# Designing a minibinder against HndA

A binder to this site on HndA, a subunit of an NADP-reducing hydrogenase from Planctomycetota, faces a mixed chemical problem. Aromatic and aliphatic side chains lie among charged groups and exposed loop backbone, so covering the nonpolar surface risks taking water away from polar atoms that need a partner.

The target sequence, which may be one domain of the protein, is: MAERILTDKMIEEIRAFIPRYPSKQAVTVPALHIVNEHLRCVPRQAVVEIAQILELHPSQVQDTLTFYGYFKQDAPGGKCRVWVCRSIACALRGADELLEHLEHKLHVKAGETTPDGRISLEYAECLGACEHAPCILANDDLHQSVSPEQAEQLVASVK

The starting design is a 90-residue minibinder: GRRELRRLLRMARRAASEEEIERAENGDDSFFNRFIRFVRRVARRSSYARFYFEFERRFKRLKRNGDYEKIRRDLELFDDFLMYRLARDQ

Predicted complex (target, then binder):
């Protein structure tokens, strides 16, 4: 028997969106974002519980979650999720070396989160700022023309 | 802001229209390109930047592959997200 993951507060927030949408299925995206904001991931049990609230099959919720690739499922993301752009322009200007530098500094590989839960290190295909390569995205903050030293300072500032 | 999100919602709905899907299927994807450039502009200045960049990347891939049924599905989910953003900012 799986433990319930959604708190009463999360359920209340999800249900508050139901009357604002033309169908309960349309509330799936808000529901995923609400859970992710509280937990920094959307565990499989949360998918089941969202589906129960919205009267959907769990596969419908899972398909929406998988569609964007934004949400983690198996473990919370770090307090700061850091994506290094790997577009062709960024690769030509040292993005792979920048990523390797951060991997060494943080003692993790791309796709992993530091053991203290501060930093998740990832690749991104394109961050939309190729003329200012190399770029990294720290949560919602886009950083352009990033040196290894600047990247180190950025990750060191995360508590 | 809210003005940019409302414009983005209108553009997403136009992109999902039968007219624009048919135009893109027939090789005229100029509106899709304008739409995606605006998504990118919003992403650079906004919360949920990663979500917008993922949407853009997937949209461009689906367009390249001619998967317009999946594009329509993606635009519906994006509409849901934008409505969430607008409701959240009240």
């Amino acid at each position: 028997m799986a433990e319930r993951i959604l708190t009463d507060k999360m359920i209340e927030e999800i249900r508050a969106f139901i009357p604002r949408y033309p169908s309960k299925q349309a509330v799936t995206v808000p529901a995923l974002h609400i859970v992710n904001e509280h937990l920094r991931c959307v565990p499989r049990q949360a998918v089941v519980e969202i589906a129960q609230i919205l009267e959907l099959h769990p596969s419908q919720v899972q398909d929406t979650l998988t569609f964007y690739g934004y949400f983690k499922q198996d473990a919370p993301g770090g307090k700061c999720r850091v994506w290094v752009c790997r577009s062709i322009a960024c690769a030509l200007r040292g993005a792979d070396e920048l990523l390797e530098h951060l991997e060494h500094k943080l003692h993790v590989k791309a796709g992993e989160t530091t053991p203290d839960g501060r930093i998740s290190l990832e690749y991104a295909e394109c961050l939309g700022a190729c003329e200012h390569a190399p770029c990294i995205l720290a949560n919602d903050d886009l950083h352009q023309s990033v040196s290894p030293e600047q990247a180190e300072q950025l990750v060191a500032s995360v508590k | 802001g809210r003005r940019e999100l409302r414009r983005l919602l209108r553009m997403a709905r136009r992109a999902a229209s039968e007219e624009e899907i048919e135009r893109a299927e027939n090789g005229d994807d100029s509106f899709f390109n304008r739409f995606i450039r605006f998504v990118r502009r919003v992403a650079r200045r906004s919360s949920y930047a990663r979500f917008y960049f993922e949407f853009e990347r997937r949209f461009k891939r689906l367009k390249r592959n001619g998967d317009y049924e999946k594009i329509r599905r993606d635009l519906e989910l994006f509409d849901d997200f934008l409505m969430y953003r607008l409701a959240r900012d009240q």

All structures and binding effects here are computed, and none has been tested by experiment.

Binder helix 5 lies along the target's helical surface, from Phe17 past His33 to Phe67. Helix 4 meets target Tyr70, Trp83 and Leu137, while helix 3 reaches the loop at Gly128. Each trial modifies the current lead, which is initially the starting design.

## The margins of the interface

Trial 1 changes phenylalanine 55 to tryptophan in binder helix 4, where the original ring only grazes target Tyr68. The mutation is computed to be strongly favorable, and the variant becomes the current lead. Trp55 has no consistent target contact, but its neighbors shift. Binder Arg50 gains a backbone hydrogen bond to target Asp140 while approaching the like-charged Arg81, and binder Arg58 now hydrogen-bonds to the backbone of target Tyr68. Binder Tyr48 leaves target His33, and binder Ala87 loses its backbone bond to target Arg20. The benefit is probably indirect, perhaps because the larger ring helps seat helix 4.

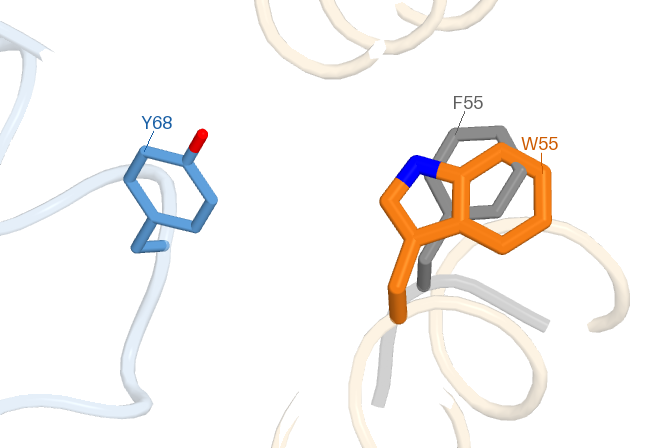
Phenylalanine 55 to tryptophan near target Tyr68, with the old side chain in gray, the new one in orange and target residues in blue. Here and below, any dashes link polar atoms that lie close in one sampled model; the text goes by what most predictions agree on, which may be fewer bonds.

Trial 2 changes serine 47 to aspartate in the binder loop before helix 4, which brushes target Asp140. This variant is expected to be a much weaker binder. Asp47 makes the same marginal contact, and binder Arg88 loses touch with target Phe17. The contacts explain little, although repulsion between the neighboring carboxylates is plausible.

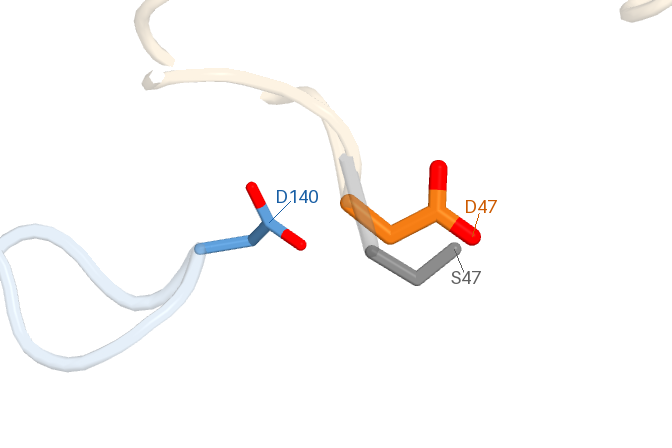
Serine 47 to aspartate beside target Asp140.

Trial 3 changes arginine 88 to asparagine at the end of binder helix 5. The arginine rests against target Phe17 and forms a salt bridge with Glu37. The change is computed to be strongly unfavorable, and no reliable bound arrangement emerges. Short, neutral asparagine cannot supply the salt bridge, which may anchor this end of the helix.

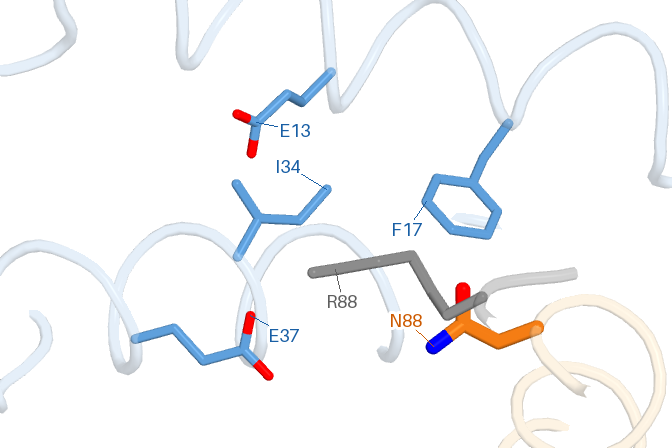
Arginine 88 to asparagine, with target Glu13, Phe17, Ile34 and Glu37.

## The patch around target Phe67 and Tyr68

Trial 4 changes leucine 77 to serine. This helix 5 leucine nestles among target Val29, Thr64, Phe67 and Tyr68, with a backbone hydrogen bond to Tyr68. A much weaker binder is expected. Ser77 keeps the bond and the contact with Tyr68 but reaches none of the others, probably leaving a gap and a hydroxyl in largely nonpolar surroundings.

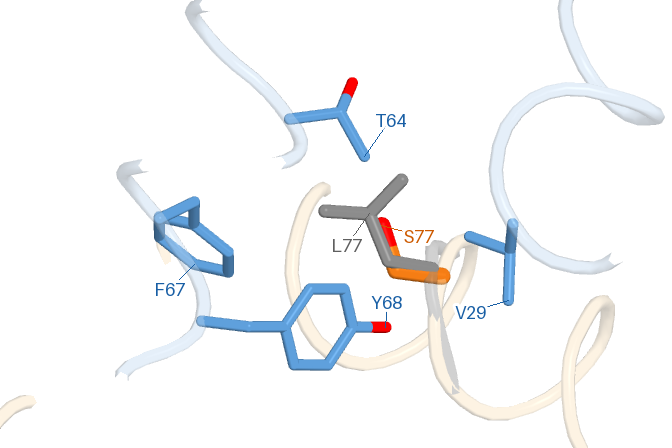
Leucine 77 to serine among target Val29, Thr64, Phe67 and Tyr68.

Trial 5 changes the same leucine 77 to alanine, placing a methyl group in that cluster. The mutation is computed to be unfavorable, though less so than serine. Ala77 also retains only Tyr68 and the backbone bond. It likely leaves a similar gap without the cost of burying a polar group.

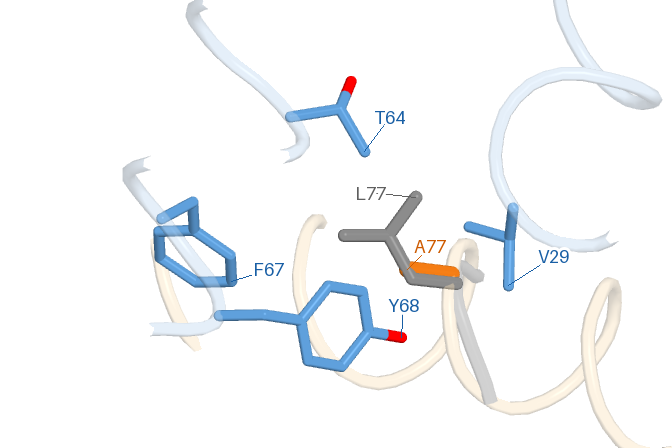
Leucine 77 to alanine, with target Val29, Thr64, Phe67 and Tyr68.

Trial 6 changes leucine 77 to valine, a shorter, branched occupant of the same patch. This variant is expected to be a far weaker binder. Val77 likewise holds only Tyr68 and the backbone bond. Binder Arg58 gains a hydrogen bond to the backbone of target Phe67, while binder Arg57 and Arg88 lose target Glu125 and Phe17, respectively. Valine apparently lacks leucine's reach, and its poorer fit in helices may explain why it fares worse than alanine.

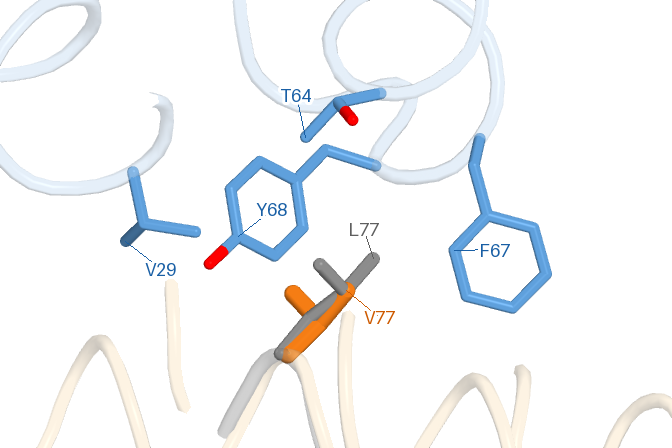
Leucine 77 to valine, facing target Val29, Thr64, Phe67 and Tyr68.

Trial 7 changes arginine 58 to leucine in binder helix 4. The arginine lies against target Phe67 and Tyr68 and hydrogen-bonds to the Tyr68 backbone. The computed effect is strongly unfavorable, and the binder's placement becomes uncertain. Leucine offers nonpolar surface, but this spot may call for a longer side chain with a charged tip.

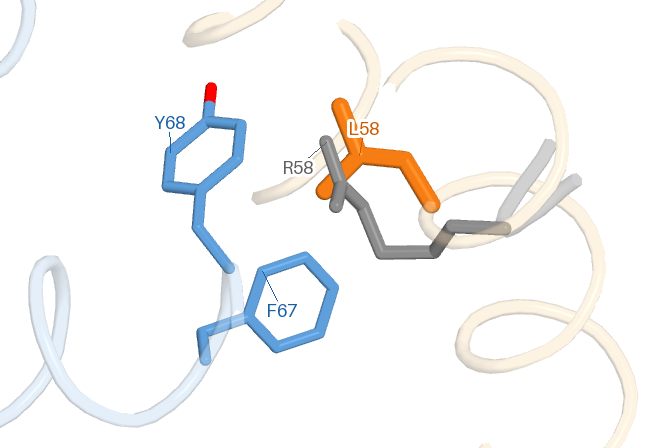
Arginine 58 to leucine beside target Phe67 and Tyr68.

## The surface around target His33

Trial 8 changes phenylalanine 51 to aspartate in binder helix 4, where the ring sits against target His33, Tyr68 and Tyr70. The result is expected to be a much weaker binder. Asp51 only skims these rings. Binder Ser47 settles against target Asp140, but binder Ala49 loses its packing and backbone bond there, and binder Tyr48 loses its hydrogen bond to target Glu37. A small carboxylate probably cannot fill this aromatic cluster, and the disturbance spreads to adjacent residues.

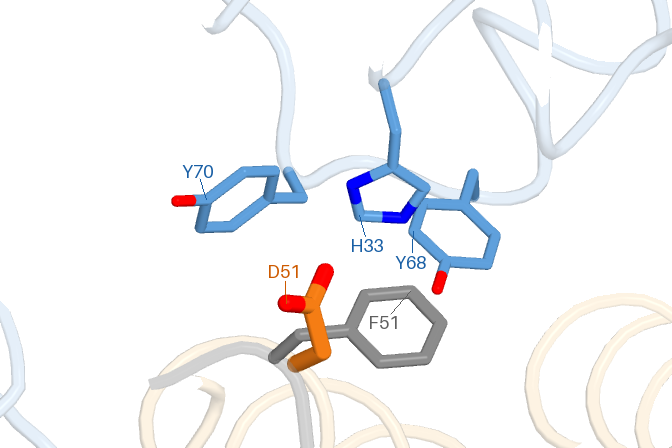
Phenylalanine 51 to aspartate among target His33, Tyr68 and Tyr70.

Trial 9 changes tyrosine 84 to phenylalanine in binder helix 5. The tyrosine contacts target Phe17, Pro30, His33 and Ile34, with a side-chain hydrogen bond to Glu37 and a backbone bond to Tyr21. The mutation is computed to be favorable and joins Trp55 in the current lead. Phe84 keeps everything except the bond to Glu37. Elsewhere, binder Glu54 approaches the like-charged target Glu122, and binder Arg57 leaves target Glu125. The hydroxyl may cost more to bury than its bond repays, since Glu37 has other partners in binder Tyr48 and Arg88.

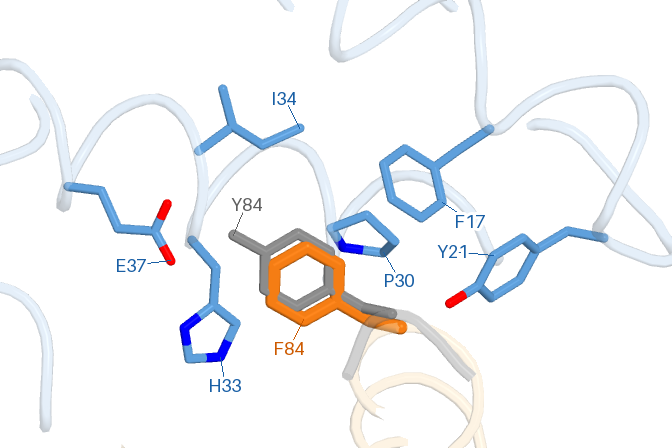
Tyrosine 84 to phenylalanine, with target Phe17, Tyr21, Pro30, His33, Ile34 and Glu37.

## The target's Tyr68 loop and its neighbors

Trial 10 changes arginine 58 to lysine. In the current lead, this arginine touches target Tyr68 and hydrogen-bonds to its backbone. The change is computed to be about neutral and is not carried forward. Lys58 moves both interactions to target Phe67, suggesting that a long, flexible cation can use either backbone carbonyl.

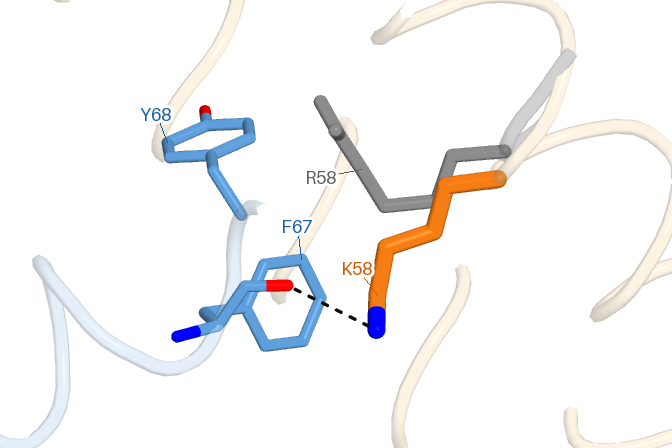
Arginine 58 to lysine near target Phe67 and Tyr68.

Trial 11 combines serine 47 to asparagine, arginine 50 to glutamate and arginine 58 to phenylalanine. Binder Ser47 grazes target Asp140, and Arg58 engages target Tyr68 as before. Binder Arg50 lies against target Tyr70, Arg81, Trp83 and Leu137, with a salt bridge to Glu122 and a backbone bond to Asp140. Together the mutations are computed to be strongly unfavorable, yielding no dependable model of the complex. Reversing the charge opposite Glu122 and removing the cation at 58 are both plausible causes, but the trial cannot separate the mutations.

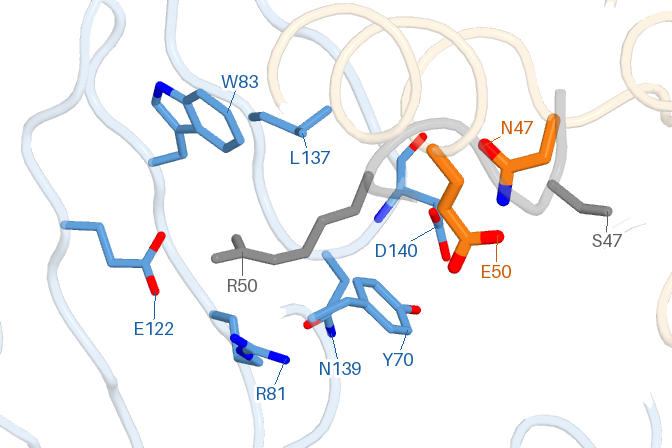
Arginine 50 to glutamate and serine 47 to asparagine, with the variant overlaid on the earlier design's pose near target Tyr70, Arg81, Trp83, Glu122 and Asp140.

Trial 12 changes arginine 58 to tyrosine, offering a ring and a hydroxyl where arginine meets target Tyr68 and its backbone. The variant is expected to be a far weaker binder. Tyr58 rests on target Phe67 without the hydrogen bond. Binder Tyr48, Phe51 and Trp55 pick up target His33, Phe71 and Phe67, respectively, but binder Ala49 loses packing on target Asp140, and binder Arg50 moves away from target Arg81 and Glu122, breaking its salt bridge. The rigid ring seems to shift the binder in a way that added aromatic contacts do not offset.

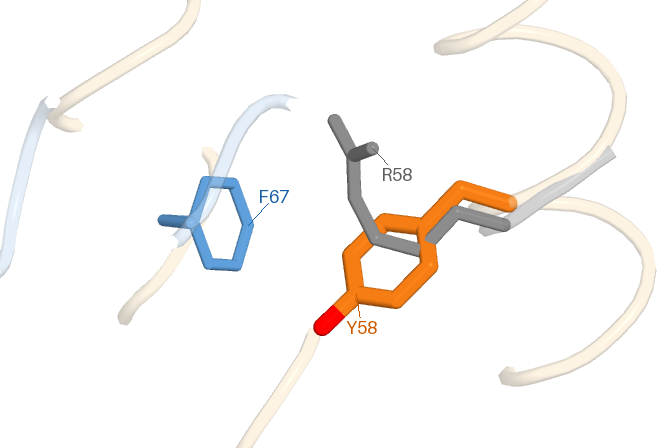
Arginine 58 to tyrosine at target Phe67, with the old binder overlaid on the new pose.

Trial 13 changes phenylalanine 81 to valine in binder helix 5, where the ring contacts target His33. This is computed to be strongly unfavorable, leaving the binding geometry unresolved. Despite its limited target contact, the ring may fill space between binder Leu77 and Phe84 that valine cannot.

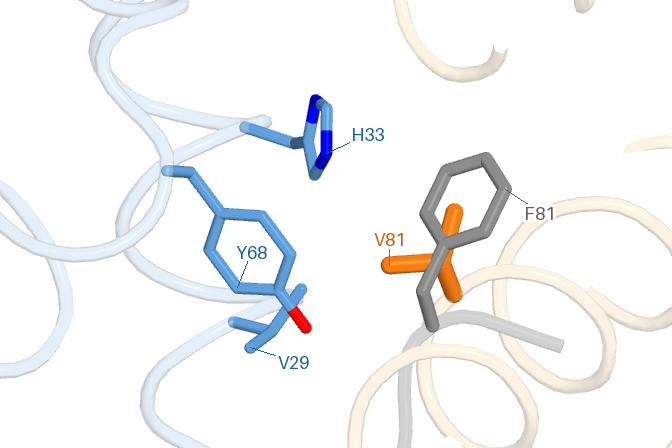
Phenylalanine 81 to valine near target Val29, His33 and Tyr68.

## The target's Trp83 strand and the flanking contacts

Trial 14 combines phenylalanine 53 to glycine, arginine 57 to glutamine and leucine 77 to phenylalanine. In helix 4, binder Phe53 covers target Trp83, Leu127 and Leu137, and Arg57 touches target Trp83 and Ala124. Binder Leu77 occupies its patch beside target Tyr68. The combination is expected to be a weaker binder. Gly53 barely reaches Trp83, whereas Gln57 contacts Ala124 and Glu125 and hydrogen-bonds to the Glu125 backbone. Phe77 preserves leucine's contacts, though binder Arg73 loses its bond to the backbone of target Asp63. Replacing a well-packed ring with helix-destabilizing glycine is a likely cost, but no mutation is isolated here.

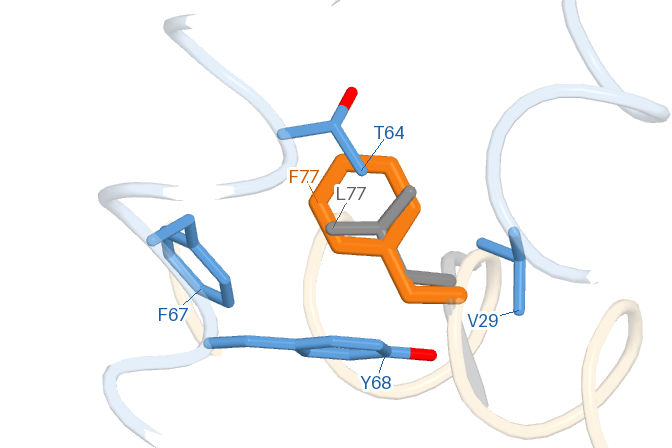
Leucine 77 to phenylalanine among target Val29, Thr64, Phe67 and Tyr68.

Trial 15 combines arginine 44 to glutamine, arginine 57 to glutamine and alanine 87 to isoleucine. Binder Arg44, in helix 3, hydrogen-bonds to the backbone of target Gly128. Binder Arg57 touches target Trp83 and Ala124, and Ala87, in helix 5, meets target Phe17 and Arg20. This variant is expected to be a stronger binder and becomes the current lead with all three mutations. Gln44 keeps the Gly128 bond, Gln57 retains only Trp83, and Ile87 adds Tyr21 to alanine's contacts. Binder Glu54 gains a hydrogen bond to the backbone of target Tyr70, while binder Arg58 loses its bond to target Tyr68 and binder Arg88 leaves target Phe17. Fuller packing at 87 and less crowding of positive charge on the binder could both help, but the credit belongs to the set.

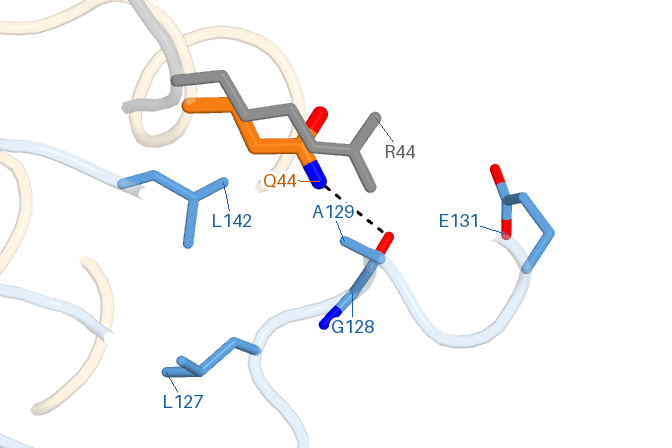
Arginine 44 to glutamine beside target Leu127, Gly128, Ala129, Glu131 and Leu142.

Trial 16 combines arginine 50 to tyrosine, glutamate 54 to methionine and phenylalanine 78 to aspartate. Binder Arg50 spans target Tyr70, Trp83 and Leu137 near Arg81, pairing with Glu122 and making a backbone bond to Asp140. Binder Glu54 contacts target Tyr70 and Trp83 and bonds to the Tyr70 backbone, while Phe78, in helix 5, brushes target Tyr68. The set is computed to be strongly unfavorable, with no trustworthy docked structure. Lost polar pairings could be responsible, as could a new charge that disrupts the binder's own packing at 78.

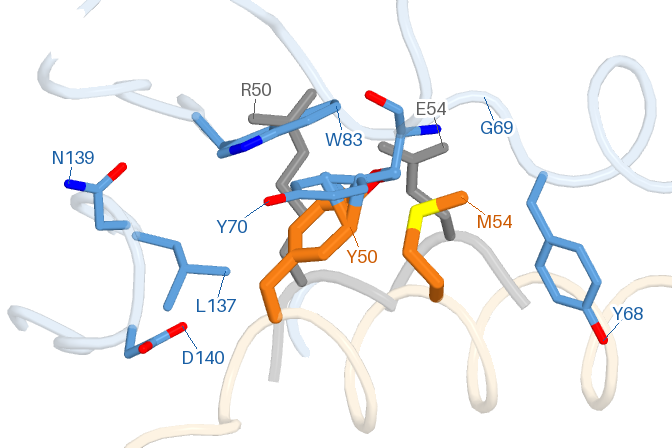
Arginine 50 to tyrosine and glutamate 54 to methionine near target Tyr68, Tyr70, Trp83, Leu137 and Asp140.

## The whole interface

The best design comes from trial 15 and differs from the start at Gln44, Trp55, Gln57, Phe84 and Ile87. Its interface is modeled with confidence, and it is expected to be a much stronger binder than the starting design.

Its sequence is: GRRELRRLLRMARRAASEEEIERAENGDDSFFNRFIRFVRRVAQRSSYARFYFEWEQRFKRLKRNGDYEKIRRDLELFDDFLMFRLIRDQ

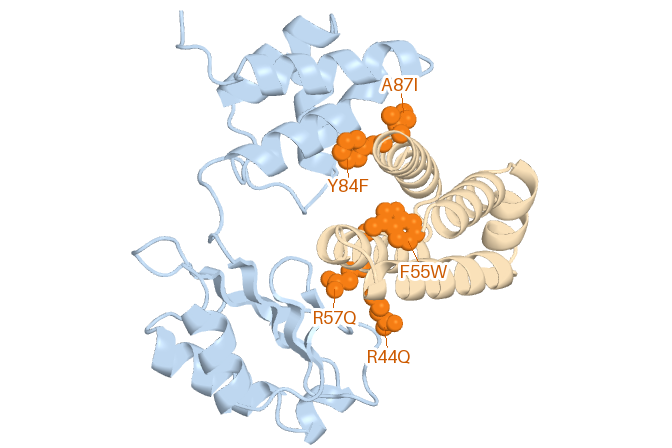
The final complex, with the target in pale blue, the binder in pale orange and side chains that differ from the start as orange spheres.

The predictions favor a well-filled nonpolar center built from binder Phe51, Leu77, Phe81 and Phe84, covering the target from Phe17 through His33 to Tyr68 and Tyr70. Position 77 needs at least leucine's reach, and position 84 does better without a hydroxyl. Tryptophan is favored at 55, apparently as indirect support.

Around that center, the models favor long cations: arginine at binder position 88 for target Glu37, and arginine or lysine at 58 beside target Phe67 and Tyr68. Binder Arg50, Phe53 and Glu54 also look worth keeping against the target's Trp83 surface, although they are tested only in combinations. The same caution applies to Gln44, Gln57 and Ile87.

The predictions argue against shrinking the central side chains, putting a carboxylate at binder position 47 or 51, and trading the cations at 58 and 88 for neutral residues.